Scientist: Which surface of the target does this antibody Fv cover?

Colleague: A largely helical patch of a HigA family addiction module antidote protein, where aromatic and aliphatic side chains lie among charged ones. All structures and binding changes here are computed, with no measurement to confirm them.

Scientist: The target sequence is: MKTEKIPPLHPGTILYDEFLHPLKISQNQIARDLGVSPRRINEIIHGKRSVTADTALRLSLYFGNSAQFWMGLQMDFDLDTAEDNSLEKLKAEVNPSKADTPQAMSQNGETAAAC

The starting binder is: VH: EVQLVESGGGLVQPGGSLRLSCAASGFTLSNSLTNWVRQAPGKGLEWVGEIKAKPQSSTTHYAESVKGRFTISRDDSKNSLYLQMNSLKTEDTAVYYCAREGPDNFSYRKFKRKIQPWGQGTTVTVSS VL: DIVMTQTPLSLSVTPGQPASISCKSSQSIVHEDGRTDLNWVLQKPGQSPQRLIYELSKRDSGVPDRFSGSGSGTDFTLKISRVEAEDVGVYYCMQSLEHLTFGQGTKLEIK

Structure prediction before any mutation:
């Protein structure tokens, strides 16, 4: 039972709170510098648009951090959101794969006499 | 750990020059908006100037009281910030701090704004 | 320049009692995005300044919840619900919308 759930963190929140606001970069300025529309930046910041690989590359060139930083934030957001919305449903639908139990293989693997 | 360490303070005569350093560790200084702030003996905090992060072309701004006499620069290869002080006056006597804003090295899974570092300060005394 | 004015400049408090520090700005420090760029900074005796509160009411990591910031427009307040001995020092309000400007400081002492 999880009673203290951290809300999914959108990469736009990180972009704004850790980069744009403290560095005093306006949305219009970064949109121009990235070569994208101001609407695209605004929608990312407000959590209405995902960071795509294209956006992640542009952000990484602009700020000098890795594109993987931005894609990792998006990946975690997508997974956390899907867990919050659907995990219990998915647990009911998905049958776990069974691992092979190679009892015969264990006996054969221990017969180093073949070699 | 995030650290800022100021150095280069000392005693200098009016009209003299001095260069202060601020060495950063635990984060990339060129990704930060960094400020010099000073505190005269028995007085409050006073902003001296800023240098913006590299994406903003590292532009600088200064308080009117130091404009034309002080210059802020950053050496990215040494992860260090500098304050060149020329034509020093007795009213420039103070402890000088560097302080910064910007992204910390943190896990992208754990959003938490770290305590922003202020250095320990370096003392500049301008006296004949 | 945006002028920050603090009151009181000195405050003597019995341990366990609340404390309140007022700060006024000469003009609005509300960013165009609706956030208020007001900070509270504490300088303990013999130490460097450290930020306690940013964006009006957000506590920095590790700051006890007995510290709270509030206000609107040009009038701001830092409250300490129960003052402890470790809270001694000089408190500054600081705007960070247009460069940095500081209030004069409020020295907090224990009675």
């Amino acid at each position: 039972m999880k009673t203290e759930k951290i809300p999914p963190l959108h990469p736009g929140t990180i972009l704004y709170d850790e980069f744009l606001h403290p560095l005093k970069i306006s949305q219009n300025q970064i949109a121009r510098d990235l070569g994208v529309s101001p609407r695209r930046i605004n929608e990312i910041i407000h959590g209405k648009r995902s960071v795509t690989a294209d956006t992640a590359l542009r952000l990484s060139l602009y700020f000098g951090n890795s594109a993987q930083f931005w894609m990792g934030l998006q990946m975690d957001f997508d997974l956390d959101t899907a867990e919050d919305n659907s995990l219990e449903k998915l647990k009911a639908e998905v049958n776990p794969s069974k691992a092979d139990t190679p009892q015969a293989m264990s006996q054969n693997g221990e017969t180093a006499a073949a070699c | 750990e995030v650290q800022l360490v100021e150095s280069g303070g000392g005693l200098v005569q009016p009209g003299g020059s001095l260069r202060l350093s601020c060495a950063a560790s635990g984060f990339t200084l060129s990704n930060s908006l960094t400020n010099w702030v000073r505190q005269a003996p028995g007085k409050g905090l006073e902003w001296v100037g800023e240098i913006k992060a590299k994406p903003q072309s590292s532009t600088t701004h200064y308080a009117e009281s130091v404009k034309g006499r002080f210059t802020i620069s950053r050496d990215d290869s040494k992860n260090s910030l500098y304050l060149q002080m020329n034509s020093l006056k007795t009213e420039d006597t103070a402890v000088y701090y560097c302080a910064r804003e910007g992204p910390d090295n943190f896990s992208y899974r754990k959003f938490k704004r770290k305590i922003q570092p202020w250095g320990q300060g370096t003392t500049v005394t301008v006296s004949s | 320049d945006i002028v920050m004015t603090q009151t009181p400049l000195s405050l003597s408090v019995t341990p366990g009692q609340p404390a309140s520090i007022s700060c006024k700005s000469s003009q609005s420090i509300v960013h165009e995005d609706g956030r208020t760029d007001l900070n509270w900074v504490l300088q303990k005796p013999g130490q460097s300044p450290q930020r306690l509160i940013y964006e009006l009411s957000k506590r920095d990591s590790g700051v006890p919840d007995r510290f709270s910031g509030s206000g609107s427009g040009t009038d701001f307040t830092l409250k300490i619900s129960r003052v402890e001995a470790e809270d001694v020092g000089v408190y500054y309000c600081m705007q960070s919308l247009e460069h940095l400007t500081f209030g004069q400081g409020t020295k907090l002492e224990i009675k």

Colleague: Numbering runs sequentially along each chain, not by an antibody scheme. Binder residues are marked VH or VL, and the rest are the target's. Each trial starts from the best design so far, and only improvements carry forward.

Scientist: VH E50, in CDR-H2, grazes K24. If the binder carried VH E50Y, would binding get stronger?

Colleague: No, it is predicted to weaken. The variant has no reliable placement, so the cause is uncertain, though losing an acid near a lysine may matter.

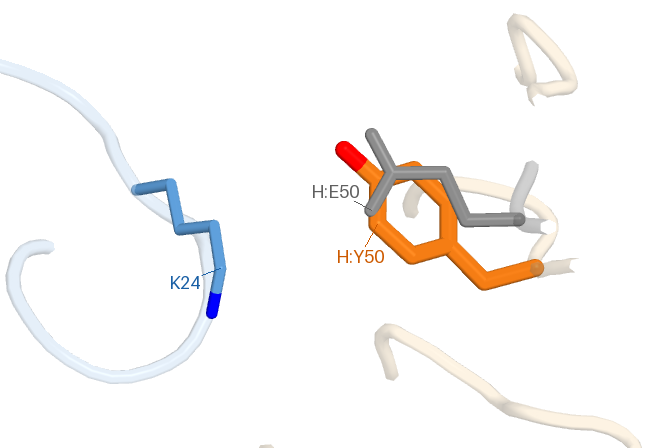
VH E50Y beside K24, with the old side chain gray, the new one orange and the target blue. Here and below, any dashes link polar atoms that lie close in one sampled model; the text follows the consensus of the predictions, so the two can differ.

Scientist: VH Y108, in CDR-H3, rests against F69, G72 and L73. VL R35, in CDR-L1, touches Y16 and H21 and forms a salt bridge with D17. Would VH Y108S with VL R35L hurt the grip?

Colleague: Yes, predicted binding weakens, and no dependable pose emerges. An aromatic ring and a charge disappear together, so neither can take the blame alone.

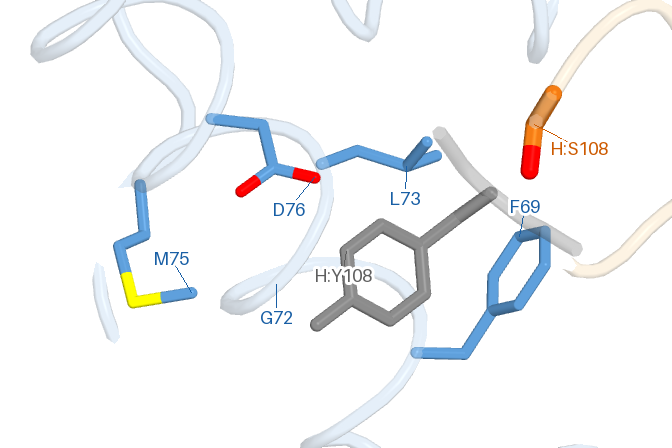
VH Y108S laid onto the earlier pose, near F69, G72, L73, M75 and D76.

Scientist: VH R113, in CDR-H3, skims D17 and E18, while VL H31, in CDR-L1, leans on H21. How would you classify VH R113S with VL H31D?

Colleague: As detrimental to predicted affinity, with the new contacts unresolved. Both mutations make the binder more negative, which may suit this acidic stretch of the target poorly.

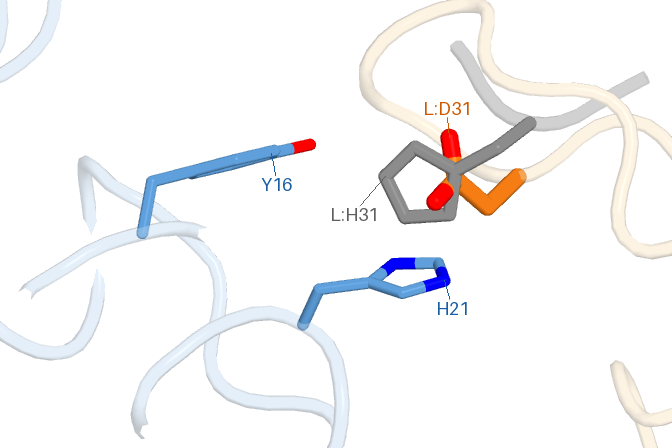
VL H31D with Y16 and H21.

Scientist: VH E101, in CDR-H3, lightly touches P22 and L23. Suppose VH E101R were present. Would this be a poorer binder?

Colleague: Yes, a poorer one in the prediction. Its placement is uncertain, but a longer side chain of opposite charge may be hard to accommodate here.

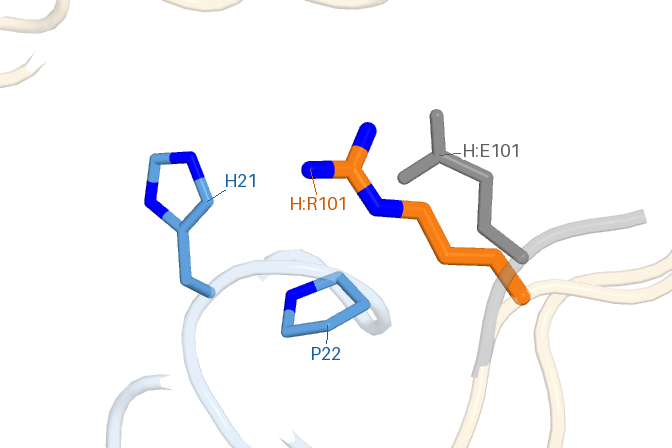
VH E101R with H21 and P22.

Scientist: VH S107, in CDR-H3, has no lasting target contact, and VL H31 still meets H21. How does VH S107D with VL H31F affect the favourability of binding?

Colleague: It is predicted to go up, so both carry forward. VL F31 lies against Y16, H21 and K24, while VH D107 finds no steady partner. VH Y108 gains a hydrogen bond to D76, and VL E32 reaches S26 and the Q27 backbone, though VH L33 and VL S96 lose contacts with K24. The hydrophobic ring plausibly fills this patch better, but the trial does not separate the two mutations.

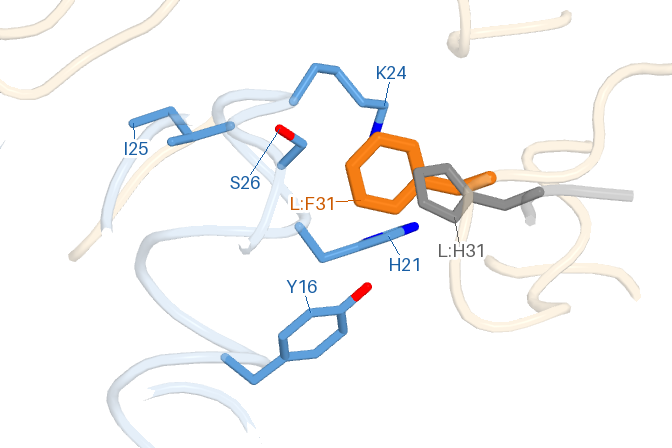
VL H31F among Y16, H21, K24, I25 and S26.

Scientist: VH E101 now sits against P22. Is VH E101Q an upgrade over the best design so far?

Colleague: No, it is a predicted sideways move, so glutamate stays. Glutamine just brushes P22, L23 and K24. The negative charge seems dispensable, suggesting that arginine's trouble is its bulk or positive charge.

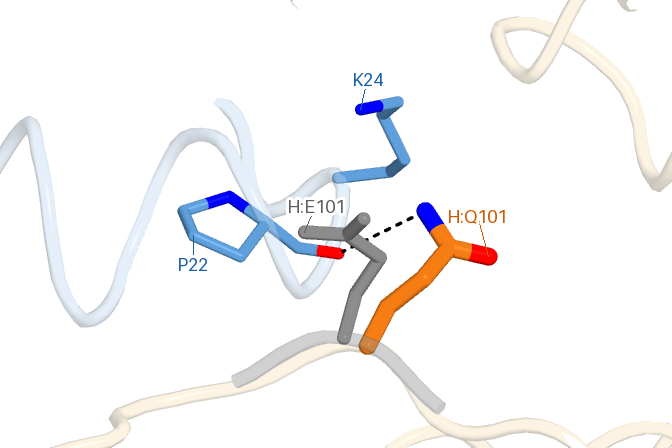
VH E101Q with P22 and K24.

Scientist: VH L33, in CDR-H1, now only grazes P22 and L23. Would VH L33Y strengthen binding?

Colleague: No, it is predicted to weaken greatly. There is no trustworthy pose to inspect, but tyrosine may be too large for the space.

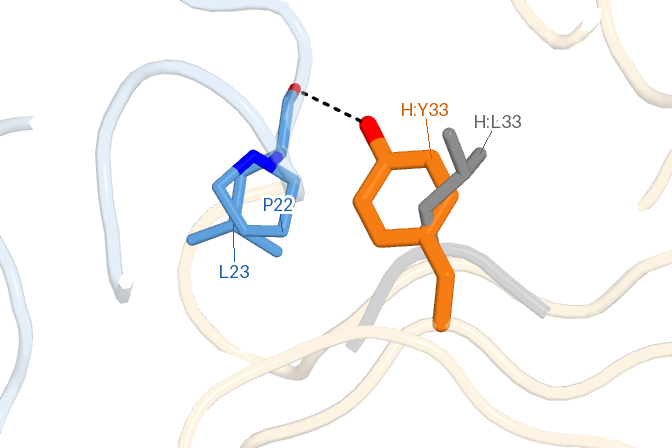
VH L33Y with P22 and L23.

Scientist: VL F31 contacts Y16, H21 and K24. Would VL F31I loosen the grip?

Colleague: Yes, modelled binding weakens. Isoleucine keeps Y16 and H21 but misses K24. VL E32 loses S26 and the Q27 backbone, although VH L33 and VH Q56 gain contacts. A broad aromatic face apparently serves better than a branched hydrophobic group.

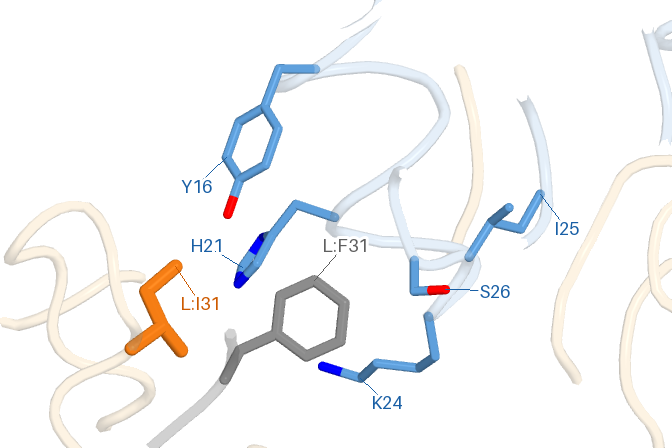
VL F31I among Y16, H21, K24, I25 and S26.

Scientist: VH G102, in CDR-H3, is in faint contact with E18, P22 and L23. Is VH G102S enhancing, neutral or detrimental?

Colleague: Strongly detrimental, by prediction, and without a settled pose. The loop may need glycine's backbone freedom, or may lack room for even a small side chain.

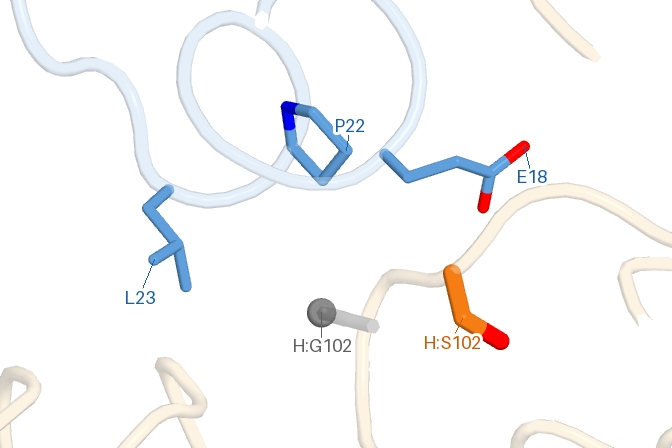
VH G102S laid onto the earlier pose, near E18, P22 and L23.

Scientist: VL R35 now touches Y16 and pairs with D17. With VL R35K, would the binder be poorer?

Colleague: No, it is predicted to be better, and lysine is kept. It preserves the D17 salt bridge and lies against H21. VL D33 gains hydrogen bonds to Y16 and H21, while those from VH Y108 to D76 and VL E55 to H21 vanish. A slimmer cation may let the loop settle more comfortably.

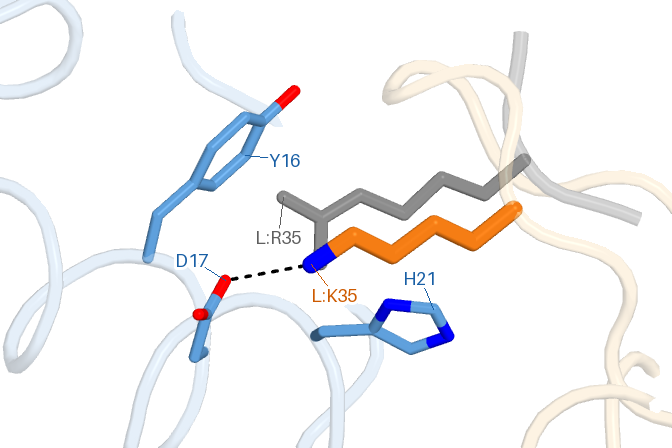
VL R35K with Y16, D17 and H21.

Scientist: VH F106, in CDR-H3, has no consistent target partner. What does VH F106M do to the favourability of binding?

Colleague: It is computed to stay about level, so phenylalanine remains. Methionine reaches F19 and N65, and VH Y108 gains hydrogen bonds, but VL E32 and VL E55 each lose a contact. These shifts may cancel.

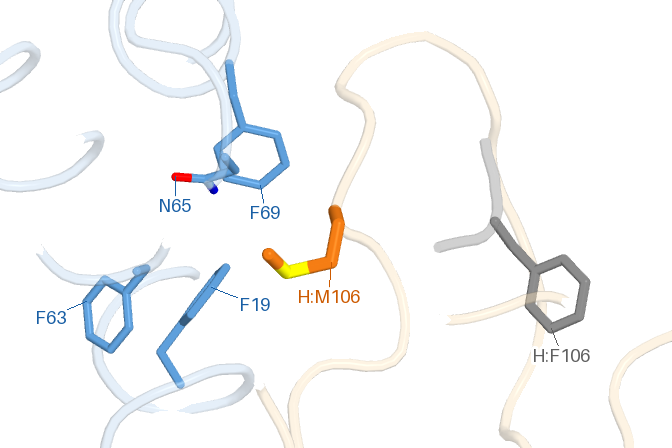
VH F106M near F19, F63, N65 and F69, with the old binder laid onto the new pose.

Scientist: VL G34, in CDR-L1, also lacks a stable contact. Is VL G34D an upgrade?

Colleague: Yes, a predicted upgrade, and it carries forward. Aspartate nestles against Y16 and hydrogen bonds to it, and VL K35 now touches Y16 too. VL D33 gives up its Y16 contacts and its bond to H21, so the new aspartate may simply be better placed to hold the tyrosine.

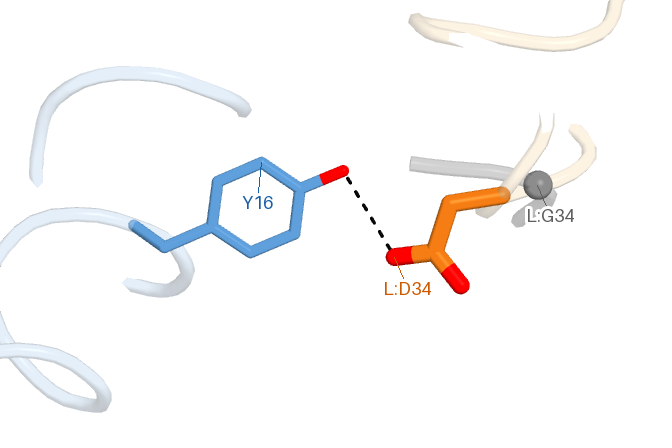
VL G34D with Y16.

Scientist: VL D37, in CDR-L1, touches and hydrogen bonds to H21 and forms a salt bridge with K24. Would binding get stronger with VL D37G?

Colleague: No, it is expected to weaken sharply, and the variant cannot be placed with confidence. Glycine removes a carboxylate that probably anchors both residues, and may loosen the loop as well.

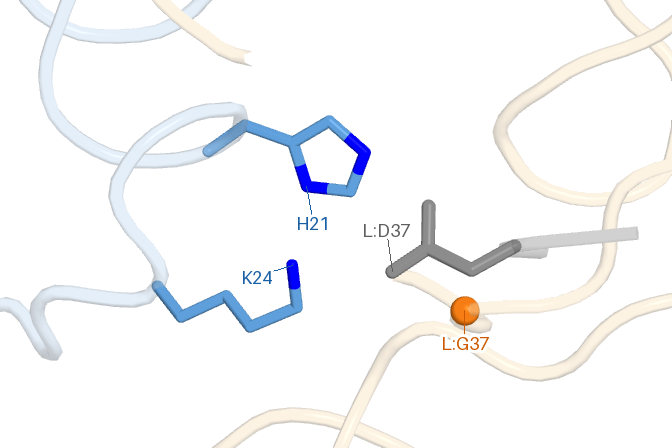
VL D37G with H21 and K24.

Scientist: VH Y108 now rests on G72, and VL E55, in CDR-L2, on H21. Would VH Y108K with VL E55T hurt?

Colleague: No, predicted binding holds steady, so neither is adopted. Lysine only skims F69, while threonine keeps the H21 contact. Neither old side chain looks essential at this stage, though opposing effects could be hidden.

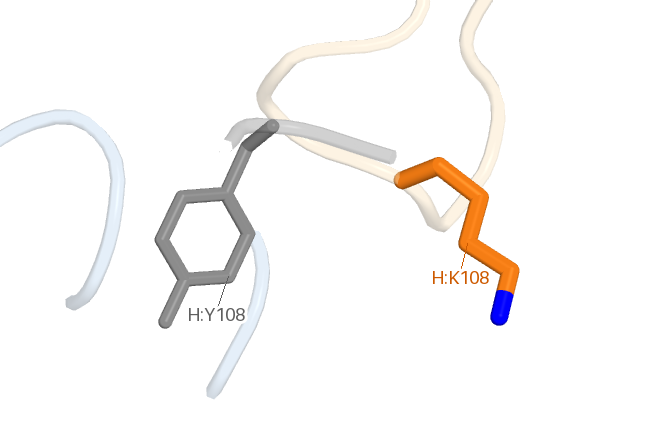
VH Y108K, with the old binder laid onto the new pose and no target residue close enough to draw.

Scientist: Which design is best overall?

Colleague: The one carrying VH S107D, VL H31F, VL G34D and VL R35K, which is predicted to bind far better than the start. Its sequence is: VH: EVQLVESGGGLVQPGGSLRLSCAASGFTLSNSLTNWVRQAPGKGLEWVGEIKAKPQSSTTHYAESVKGRFTISRDDSKNSLYLQMNSLKTEDTAVYYCAREGPDNFDYRKFKRKIQPWGQGTTVTVSS VL: DIVMTQTPLSLSVTPGQPASISCKSSQSIVFEDDKTDLNWVLQKPGQSPQRLIYELSKRDSGVPDRFSGSGSGTDFTLKISRVEAEDVGVYYCMQSLEHLTFGQGTKLEIK

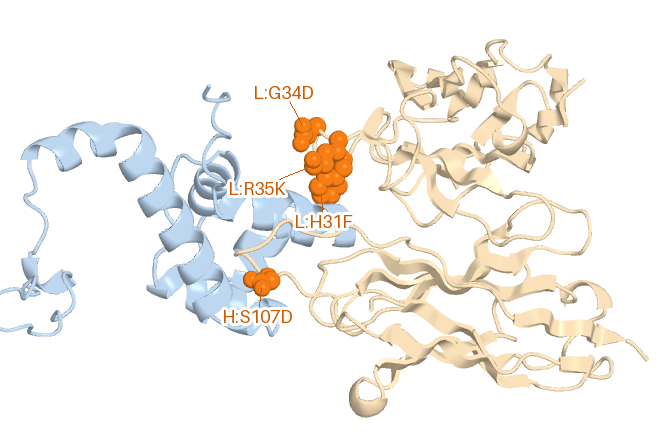
The final complex, with the target pale blue, the binder pale orange and the side chains that differ from the start as orange spheres.

Scientist: So what does this target want from a binder?

Colleague: The predictions favor a CDR-L1 fitted to the stretch from Y16 to Q27. That means a hydrophobic aromatic at VL 31 against Y16, H21, K24 and I25, a short hydrogen bond acceptor at VL 34 for Y16, lysine rather than arginine at VL 35 for D17, and aspartate at VL 37 for H21 and K24. VL E32 adds hydrogen bonds to Q27, and VH A53, VH P55 and VH P103 cover F19, L23, Y62 and F63 with compact nonpolar side chains, though no trial tests these positions.

The predictions disfavor tyrosine at VH 33 or VH 50, arginine at VH 101, even a serine in place of VH G102, and stripping the side chain from VL D37. Light contact at a position does not mean that a larger residue will help.